This site poses a mixed chemical problem: a binder has to cover nonpolar and aromatic side chains, satisfy exposed backbone groups beside them, and accommodate nearby charges of both signs. The surface belongs to an HTH araC/xylS-type domain-containing protein from Bacteroidota, of which the sequence may be a single domain, and the binder is a 115-residue nanobody.

Target sequence: METRQLYLHPELSLAEVAEELQVPRHHLTQALNTEIGRNFYTYINELRVKIFMEKVVDPRNKDYTFLSIAYDCGFNSKSTFNSVFKRITGFTPSEYLKSVGRIE

Starting nanobody: QVQLQESGGGLVQPGGSLRLSCAASGSISSFWIIGWYRQPPGKQREWVATIARNGAIKYADSVKGRFAISRDNAKNTVYLQMNDLKPEDTAVYYCNAFGSSGLSWGQGTQVTVSS

Predicted starting complex, target first:
Amino acid sequence: METRQLYLHPELSLAEVAEELQVPRHHLTQALNTEIGRNFYTYINELRVKIFMEKVVDPRNKDYTFLSIAYDCGFNSKSTFNSVFKRITGFTPSEYLKSVGRIE
Amino acid sequence: QVQLQESGGGLVQPGGSLRLSCAASGSISSFWIIGWYRQPPGKQREWVATIARNGAIKYADSVKGRFAISRDNAKNTVYLQMNDLKPEDTAVYYCNAFGSSGLSWGQGTQVTVSS
Repeated sequence: METRQLYLHPELSLAEVAEELQVPRHHLTQALNTEIGRNFYTYINELRVKIFMEKVVDPRNKDYTFLSIAYDCGFNSKSTFNSVFKRITGFTPSEYLKSVGRIE
Repeated sequence: QVQLQESGGGLVQPGGSLRLSCAASGSISSFWIIGWYRQPPGKQREWVATIARNGAIKYADSVKGRFAISRDNAKNTVYLQMNDLKPEDTAVYYCNAFGSSGLSWGQGTQVTVSS
């Protein structure tokens, strides 16, 4: 599975994965509805969180809001980002930002 | 690239204790968050406890008051002290870190709580 910028486009990522594996998209959809398929979305969300954590400490991104950075990482909503971030890291995004000195 | 290796698992009776270790091949002070995760039999991997670079600690509700995460930067090691263990704590335990290194899961260490 290539990890380049696939995390930005979840629906395109499904089609690209099906194309790369040379399987019909509905077979991939069936796999994603199983325990194995949920691991794929878990992997993508772990990658999105990792990229977010890197971007918010990068000085080049100091003038962007953390929510805009989350959207740039592929999250579609604030509530999804908050729940996924907390589930993966145990911290809220604000708590993480405090821990790395991005906010007071 | 820093590698993480878990150890300290084993078979223990309910109410018992274990201490897990997560040894890093490099400096752990460069990571923003280091944590423990576990995969119970037939279930997805779930978060257990994390420690941030500034020392802040978080626990999953299911382990609060029973587990304690700590780290030793000089030894590049993170620990999970597990007390009052229950059968529900049976899982493969993994450590993982978020920082400049890539995300990679090791083989983990098995913890089995059984009479």

Nothing here is measured: the structures are computed, and each shift in binding is a model's estimate for that variant's interface. Numbering runs sequentially along each chain, with no antibody scheme.

On the target, a short loop containing G90 and F91 lies between helices that supply E46, K50, M53, E54, I88, T89, E95, Y96 and S99. At the start, the nanobody's CDR1 residues W32 and I33 cover target M53 and Y96, CDR2 surrounds target F91, and F98 in CDR3 rests against target K50, M53 and I88. Binder Y37 and T50 hydrogen-bond to the target backbone, while binder R45 and K58 form salt bridges with target E46 and E95. All changes are in the nanobody, and each mutant is made from and compared with the current lead, initially the starting design.

R53->K/A56->S/G99->S is a better predicted binder and becomes the current lead. In CDR2, K53 brushes target S99 where arginine had no steady contact, and S56 lies against target F91 as alanine did. The new serine in CDR3 grazes target K50, whereas glycine grazed E54. Binder W32 loses target V100. These small differences do not explain the gain.

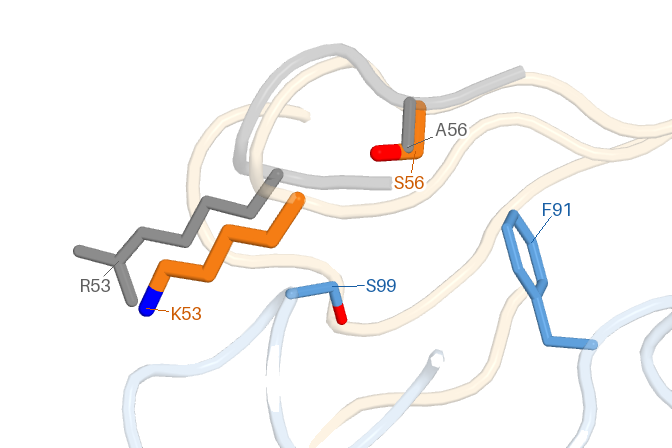
A56->S and R53->K near target F91 and S99, with old side chains in gray, new ones in orange and target residues in blue. Only one of the repeated predictions is pictured each time, with dashes for its possible hydrogen bonds; the text follows the consensus of the predictions, so the two can differ.

With W32->M/I57->F/L103->Q, the modelled interaction gets weaker. Methionine in CDR1 keeps target V57 and Y96 and reaches V100, but gives up the tryptophan's contacts with M53 and E54, suggesting that a broad ring covers this helix better. F57 hardly meets target F91, just like isoleucine, and Q103 lies against target K50 instead of E46. Binder S56 also loses F91.

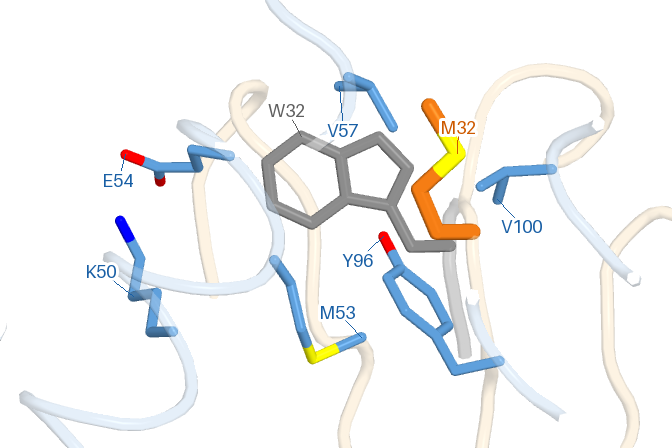
W32->M with target K50, M53, E54, V57, Y96 and V100.

K58->Y/L103->R brings a large predicted loss. The model cannot place this mutant reliably, so only the old contacts offer clues. Binder K58 lies along target G90 and F91 and pairs its charge with E95, which neutral tyrosine cannot do. Arginine in CDR3 could in principle pair with target E46, the leucine's neighbor, but no compensation is evident.

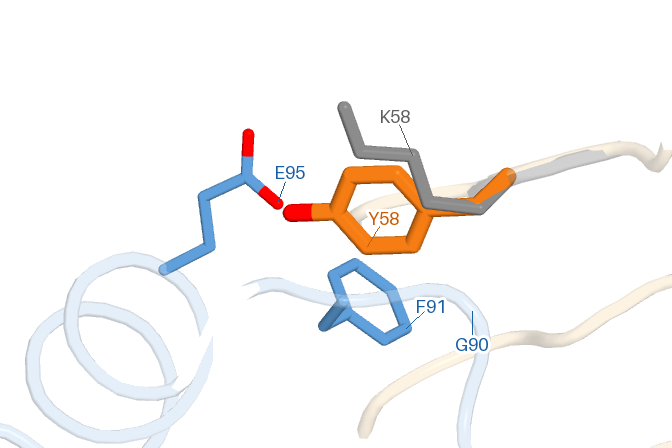
K58->Y laid onto the earlier design's pose, with target G90, F91 and E95.

T50->L/A52->I is predicted to destabilize the complex severely, leaving its arrangement uncertain. Leucine lacks the hydroxyl with which binder T50 can bond to the backbone of target T89. Isoleucine adds branched bulk where A52 already touches target F91. A lost hydrogen bond and crowding in CDR2 are both plausible causes.

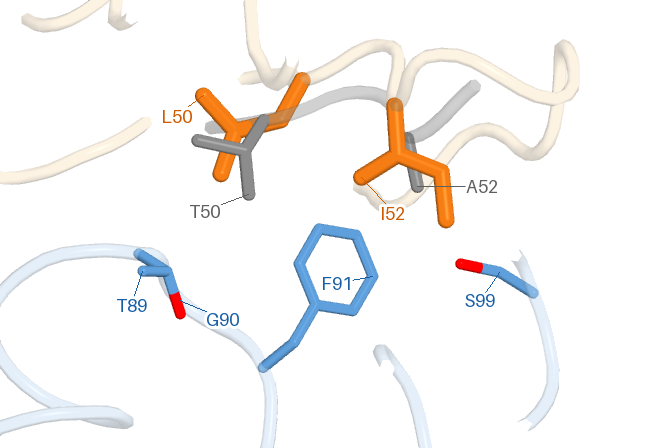
A52->I and T50->L with target T89, G90, F91 and S99.

For N54->G/S56->F, the modelled interface improves, and both changes are carried forward. Where serine met only target F91, F56 also reaches K98 and S99 and makes a backbone hydrogen bond to S99. G54 gives up the asparagine's packing on target S99, though its flexibility may help CDR2 settle. The pose shifts: binder W32, T50 and A52 gain target K50, F91 and Y96 respectively, while W32 loses V57, I33 loses M53, and Y37 loses its bond to the I88 backbone. Fuller coverage of the target's aromatic rings may outweigh those losses.

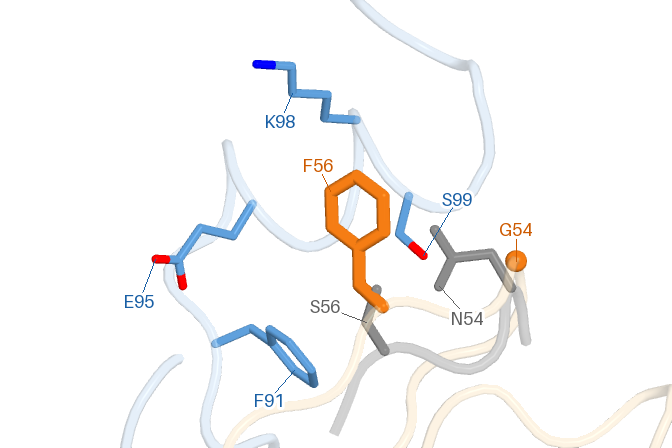
S56->F and N54->G with target F91, E95, K98 and S99.

I33->Q/K53->R/S100->R is a much poorer predicted binder. In CDR3, R100 keeps the serine's backbone bond to target K50 and adds a salt bridge with E54. In CDR1, however, Q33 retains only target T89, losing F91 and Y96, perhaps because a long polar side chain fits poorly beside those rings. Position 53 stays peripheral. Binder W32 swaps packing on Y96 for a backbone bond, and CDR2 loses contacts with target K98 and S99. The new charge pair does not rescue the combination.

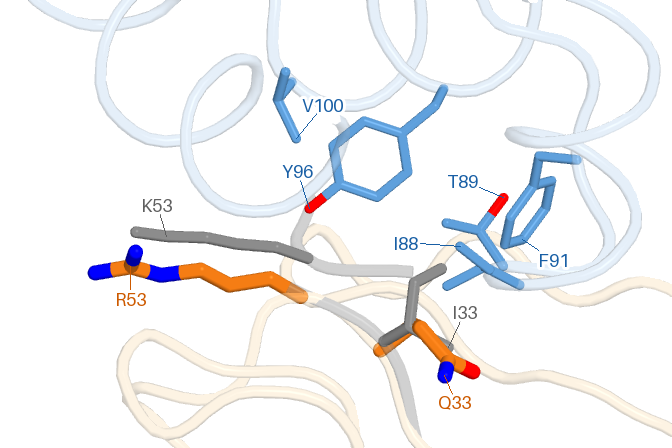
I33->Q and K53->R with target I88, T89, F91, Y96 and V100.

The modelled interface deteriorates sharply with I33->H/F56->G, and no dependable pose emerges. Histidine puts a polar ring where isoleucine fits against target T89, F91 and Y96, while glycine removes the ring that spans target F91, K98 and S99. Both changes disturb the cover over F91, so their effects cannot be separated.

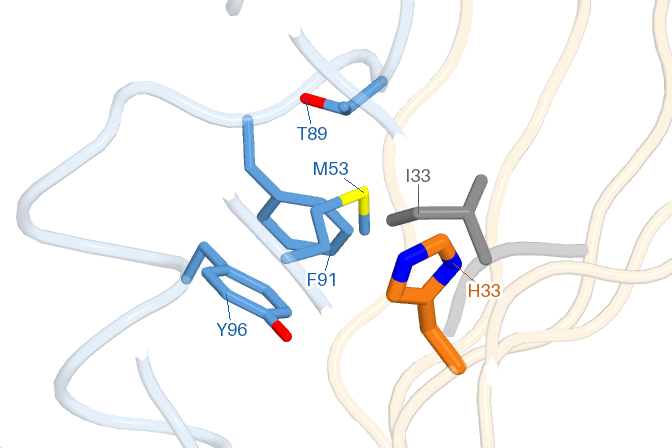
I33->H with target M53, T89, F91 and Y96.

F56->L/F98->N makes the modelled interaction far weaker, with no trustworthy placement. Binder F98 sits among target V49, K50, M53 and I88, a largely nonpolar setting once the lysine's hydrocarbon stem is counted. Asparagine is probably too small and polar for it. Leucine keeps position 56 hydrophobic but lacks the flat face offered to target F91.

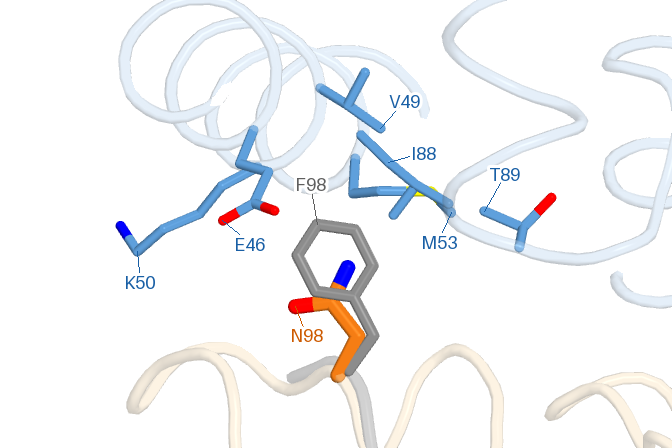
F98->N laid onto the earlier design's pose, with target E46, V49, K50, M53, I88 and T89.

A large predicted loss also follows F56->M/K58->T/L103->I, again without a settled structure. Methionine replaces the ring beside target F91 with a flexible chain, and threonine cannot reproduce the salt bridge to target E95. Removing binder K58 should ease any repulsion from nearby target K86, but no net benefit appears. L103 only skims target E46 in the current lead, making it a less obvious cause.

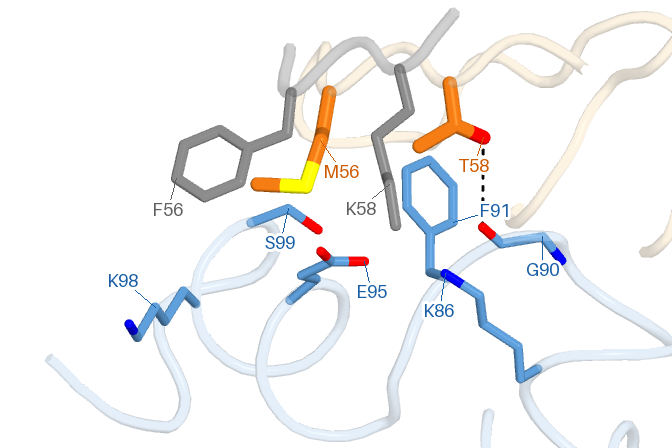
F56->M and K58->T with target K86, G90, F91, E95, K98 and S99.

K58->Q/F98->Y is predicted to destabilize the complex greatly, although both changes look conservative. The model finds no convincing pose. Glutamine keeps much of the lysine's reach toward target E95 but none of its charge. Tyrosine keeps the ring but brings a hydroxyl toward the patch around target V49, M53 and I88, where it may lack room or a partner.

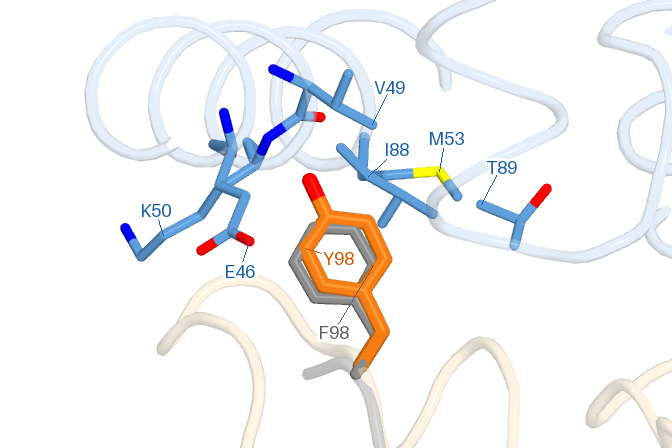
F98->Y laid onto the earlier design's pose, with target E46, V49, K50, M53, I88 and T89.

K53->M/F56->Q is a far poorer predicted binder whose position on the target is unresolved. Binder K53 has only glancing contact with target Y96 and V100, so there is little direct interaction to lose. Replacing F56 with a flexible amide against target F91, K98 and S99 is the likelier cause, though it is not tested alone.

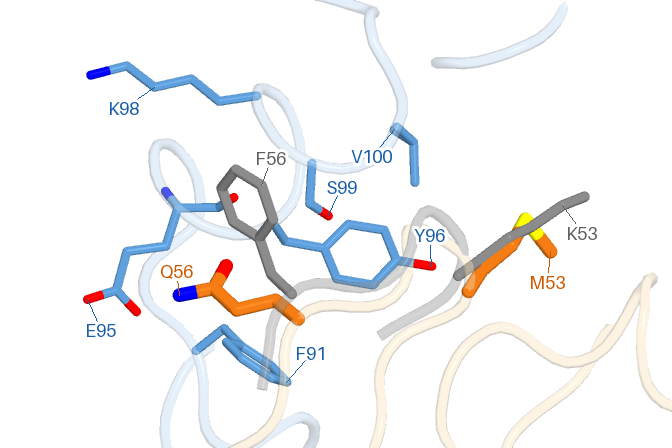
F56->Q and K53->M with target F91, E95, Y96, K98, S99 and V100.

With F98->T/S99->A/S101->P, the modelled interface deteriorates badly and no clear binding mode remains. The two CDR3 serines merely graze target K50, whereas F98 covers the patch formed by target V49, K50, M53 and I88. Threonine probably leaves much of that surface bare, and proline may also constrain the loop unfavorably.

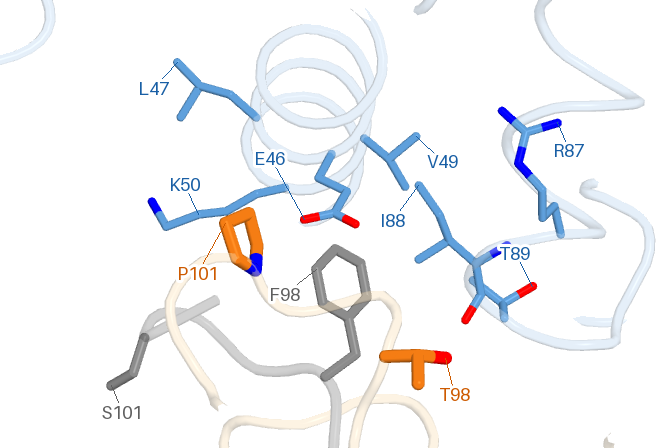
F98->T and S101->P laid onto the earlier design's pose, with target E46, L47, V49, K50, R87, I88 and T89.

A52->H/K58->S produces a large predicted loss, with the nanobody in a different pose. H52 packs against and hydrogen-bonds to target E35, away from the alanine's partners F91 and Y96. S58 has no lasting target contact, so the bridge to E95 is gone. Added bulk and lost charge may together dislodge CDR2, in which case the E35 bond is a by-product of displacement.

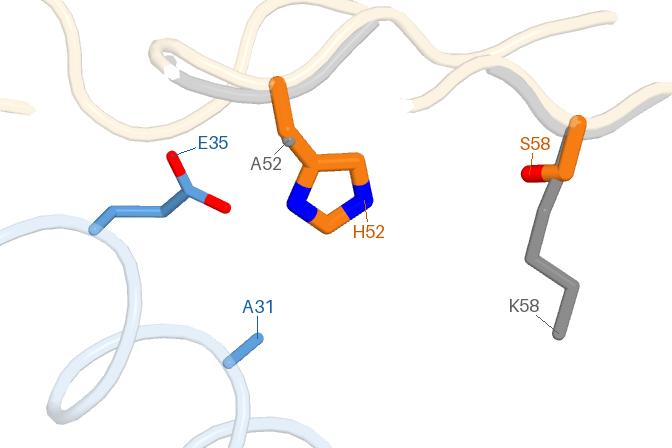
A52->H and K58->S, with the old binder laid onto the new pose near target A31 and E35.

I33->T/S100->H is predicted to stabilize the complex and takes over as the current lead. Threonine, branched like isoleucine but smaller, keeps target T89, F91 and Y96. H100 preserves the backbone bond to target K50 and adds packing and a hydrogen bond to E54. Binder Y37 now bonds to the backbone of target R87 and I88, and F98 reaches T89. In exchange, binder W32 loses target Y96, F56 loses K98, and G55 loses its backbone bond to S99. The gain may come from the E54 contact, closer seating against the target backbone, or both.

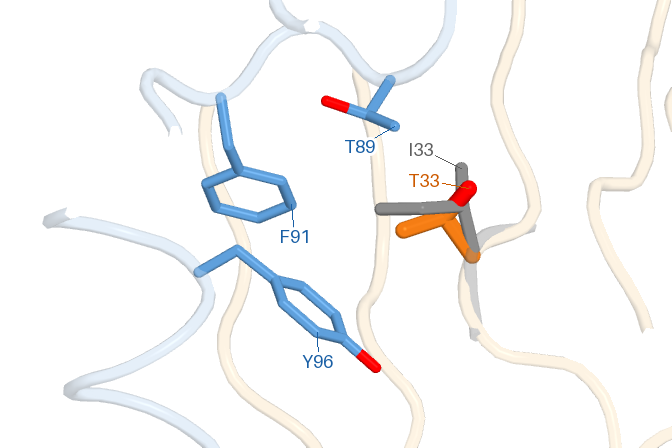
I33->T with target T89, F91 and Y96.

The modelled interaction gets much weaker with K58->N/G102->Q. N58 still touches target F91 and hydrogen-bonds to E95 and the G90 backbone, but the salt bridge is lost, suggesting that neutral bonds are an inadequate substitute. Q102 makes only light contact with target L47 and K50, and its neighbor L103 loses target I88, so disturbance of CDR3 may contribute too.

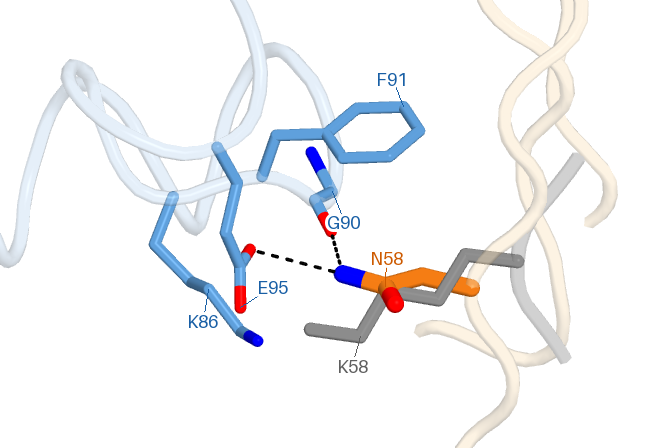
K58->N with target K86, G90, F91 and E95.

F56->P/F98->W is a much poorer predicted binder. Proline keeps target S99 but loses F91. Tryptophan holds target K50 and I88 and reaches E46, yet loses V49, M53 and T89, as though the larger ring cannot sit where phenylalanine does. The disruption spreads: binder T33 loses target T89 and F91, and H100 loses its backbone bond to K50.

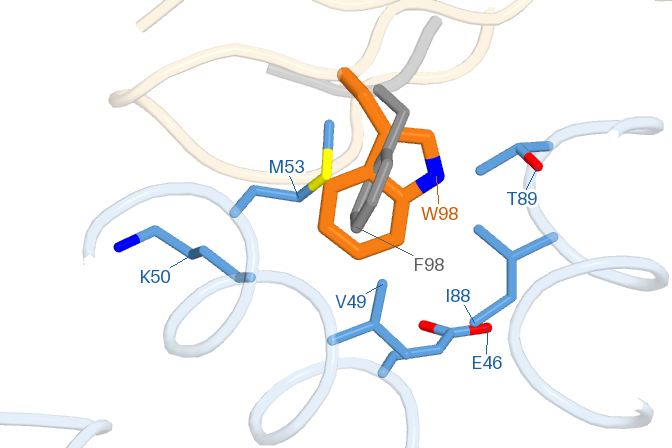
F98->W with target E46, V49, K50, M53, I88 and T89.

T33->M/S99->D gives a predicted loss. Methionine retains target T89 and Y96 but misses F91, consistent with this CDR1 position preferring a compact, branched shape to a long chain. Aspartate in CDR3 might be expected to attract target K50, but it only brushes that residue, as serine does, and forms no salt bridge.

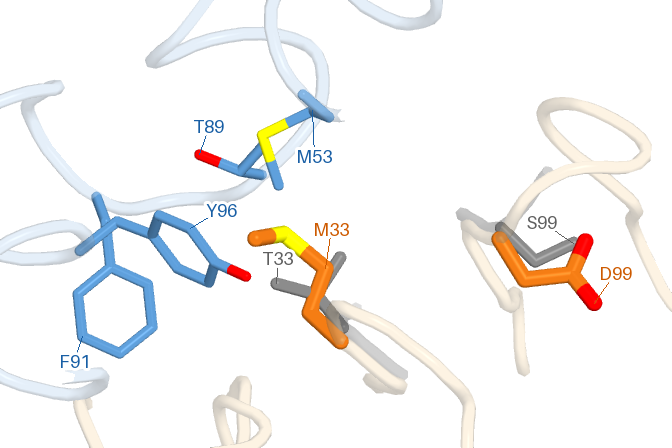
T33->M and S99->D with target M53, T89, F91 and Y96.

The modelled interface deteriorates with W32->Y/F56->N. Tyrosine keeps target M53 and makes a backbone bond to Y96, but loses the tryptophan's packing on K50 and E54. N56 retains both partners of phenylalanine, target F91 and S99. Binder T33 loses F91, and H100 loses its hydrogen bonds to K50 and E54. Reduced coverage of that helix may therefore matter more here than the missing ring at 56.

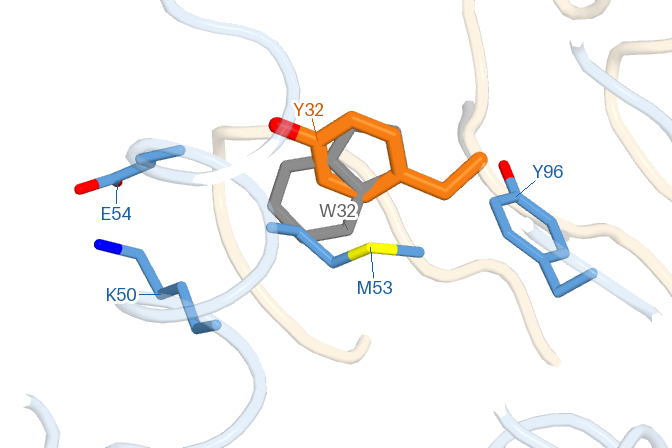
W32->Y with target K50, M53, E54 and Y96.

T50->S/S101->T/L103->A leaves predicted binding about the same, and the current lead stays. S50 keeps the bond to the target T89 backbone and the contact with F91, suggesting that the threonine's methyl is dispensable. T101 loses a marginal contact with target K50, and A103 gives up packing on E46 and I88. Elsewhere, binder W32 regains target Y96, and G54 and G55 make backbone bonds to target S99, possibly offsetting the packing lost between F56 and target F91 and between H100 and target E54.

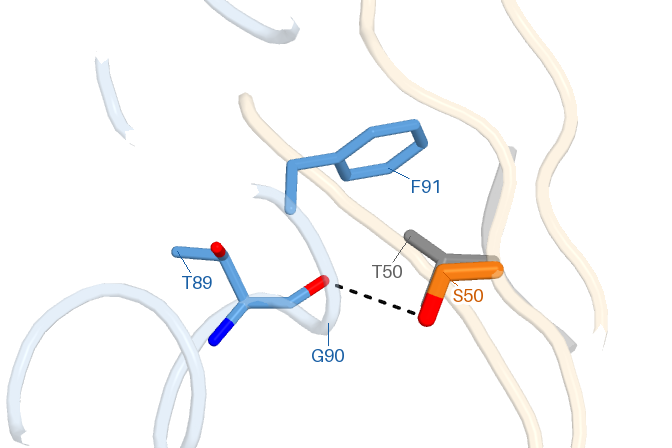
T50->S with target T89, G90 and F91.

The best design overall is the lead reached with I33->T/S100->H. Relative to the start it carries I33->T/R53->K/N54->G/A56->F/G99->S/S100->H, and it is a far better predicted binder with a confidently modelled interface.

Final nanobody: QVQLQESGGGLVQPGGSLRLSCAASGSISSFWTIGWYRQPPGKQREWVATIAKGGFIKYADSVKGRFAISRDNAKNTVYLQMNDLKPEDTAVYYCNAFSHSGLSWGQGTQVTVSS

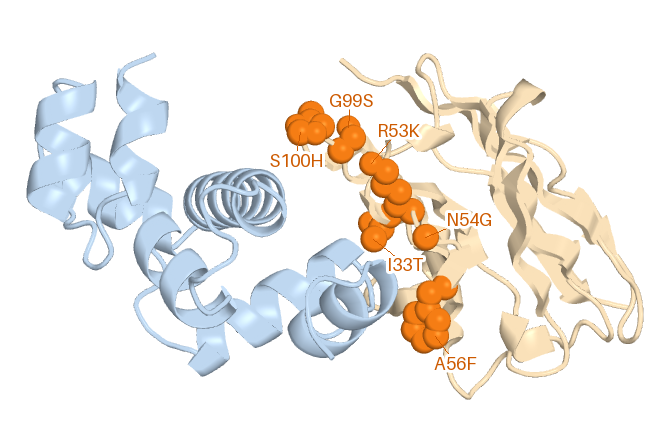
The whole final complex, with the target in pale blue, the binder in pale orange and side chains that differ from the start as orange spheres.

Every mutant combines changes, so this target's preferences are inferred from recurring patterns. The predictions favor close coverage of two patches. For the one around target V49, K50, M53 and I88, they favor phenylalanine at binder 98, with tryptophan at 32 and histidine at 100 extending along the helix to E54. For target F91 and Y96, they favor a compact, branched residue at 33, alanine at 52, and phenylalanine at 56 alongside glycine at 54.

Among polar contacts, the predictions favor lysine at binder 58 opposite target E95, since every mutant replacing it suffers a large predicted loss. They also favor a small hydroxyl side chain at 50 for the target T89 backbone, while binder Y37 and N96 bond to the neighboring stretch of target backbone. Positions 101 and 103 appear to tolerate at least modest changes.

The predictions argue against bulk at 50 or 52, long or ring-shaped side chains at 33, smaller residues at 32, a neutral residue at 58, and replacing either phenylalanine, including a swap to another aromatic at 98. They favor new polar contacts when the packing on both patches is preserved.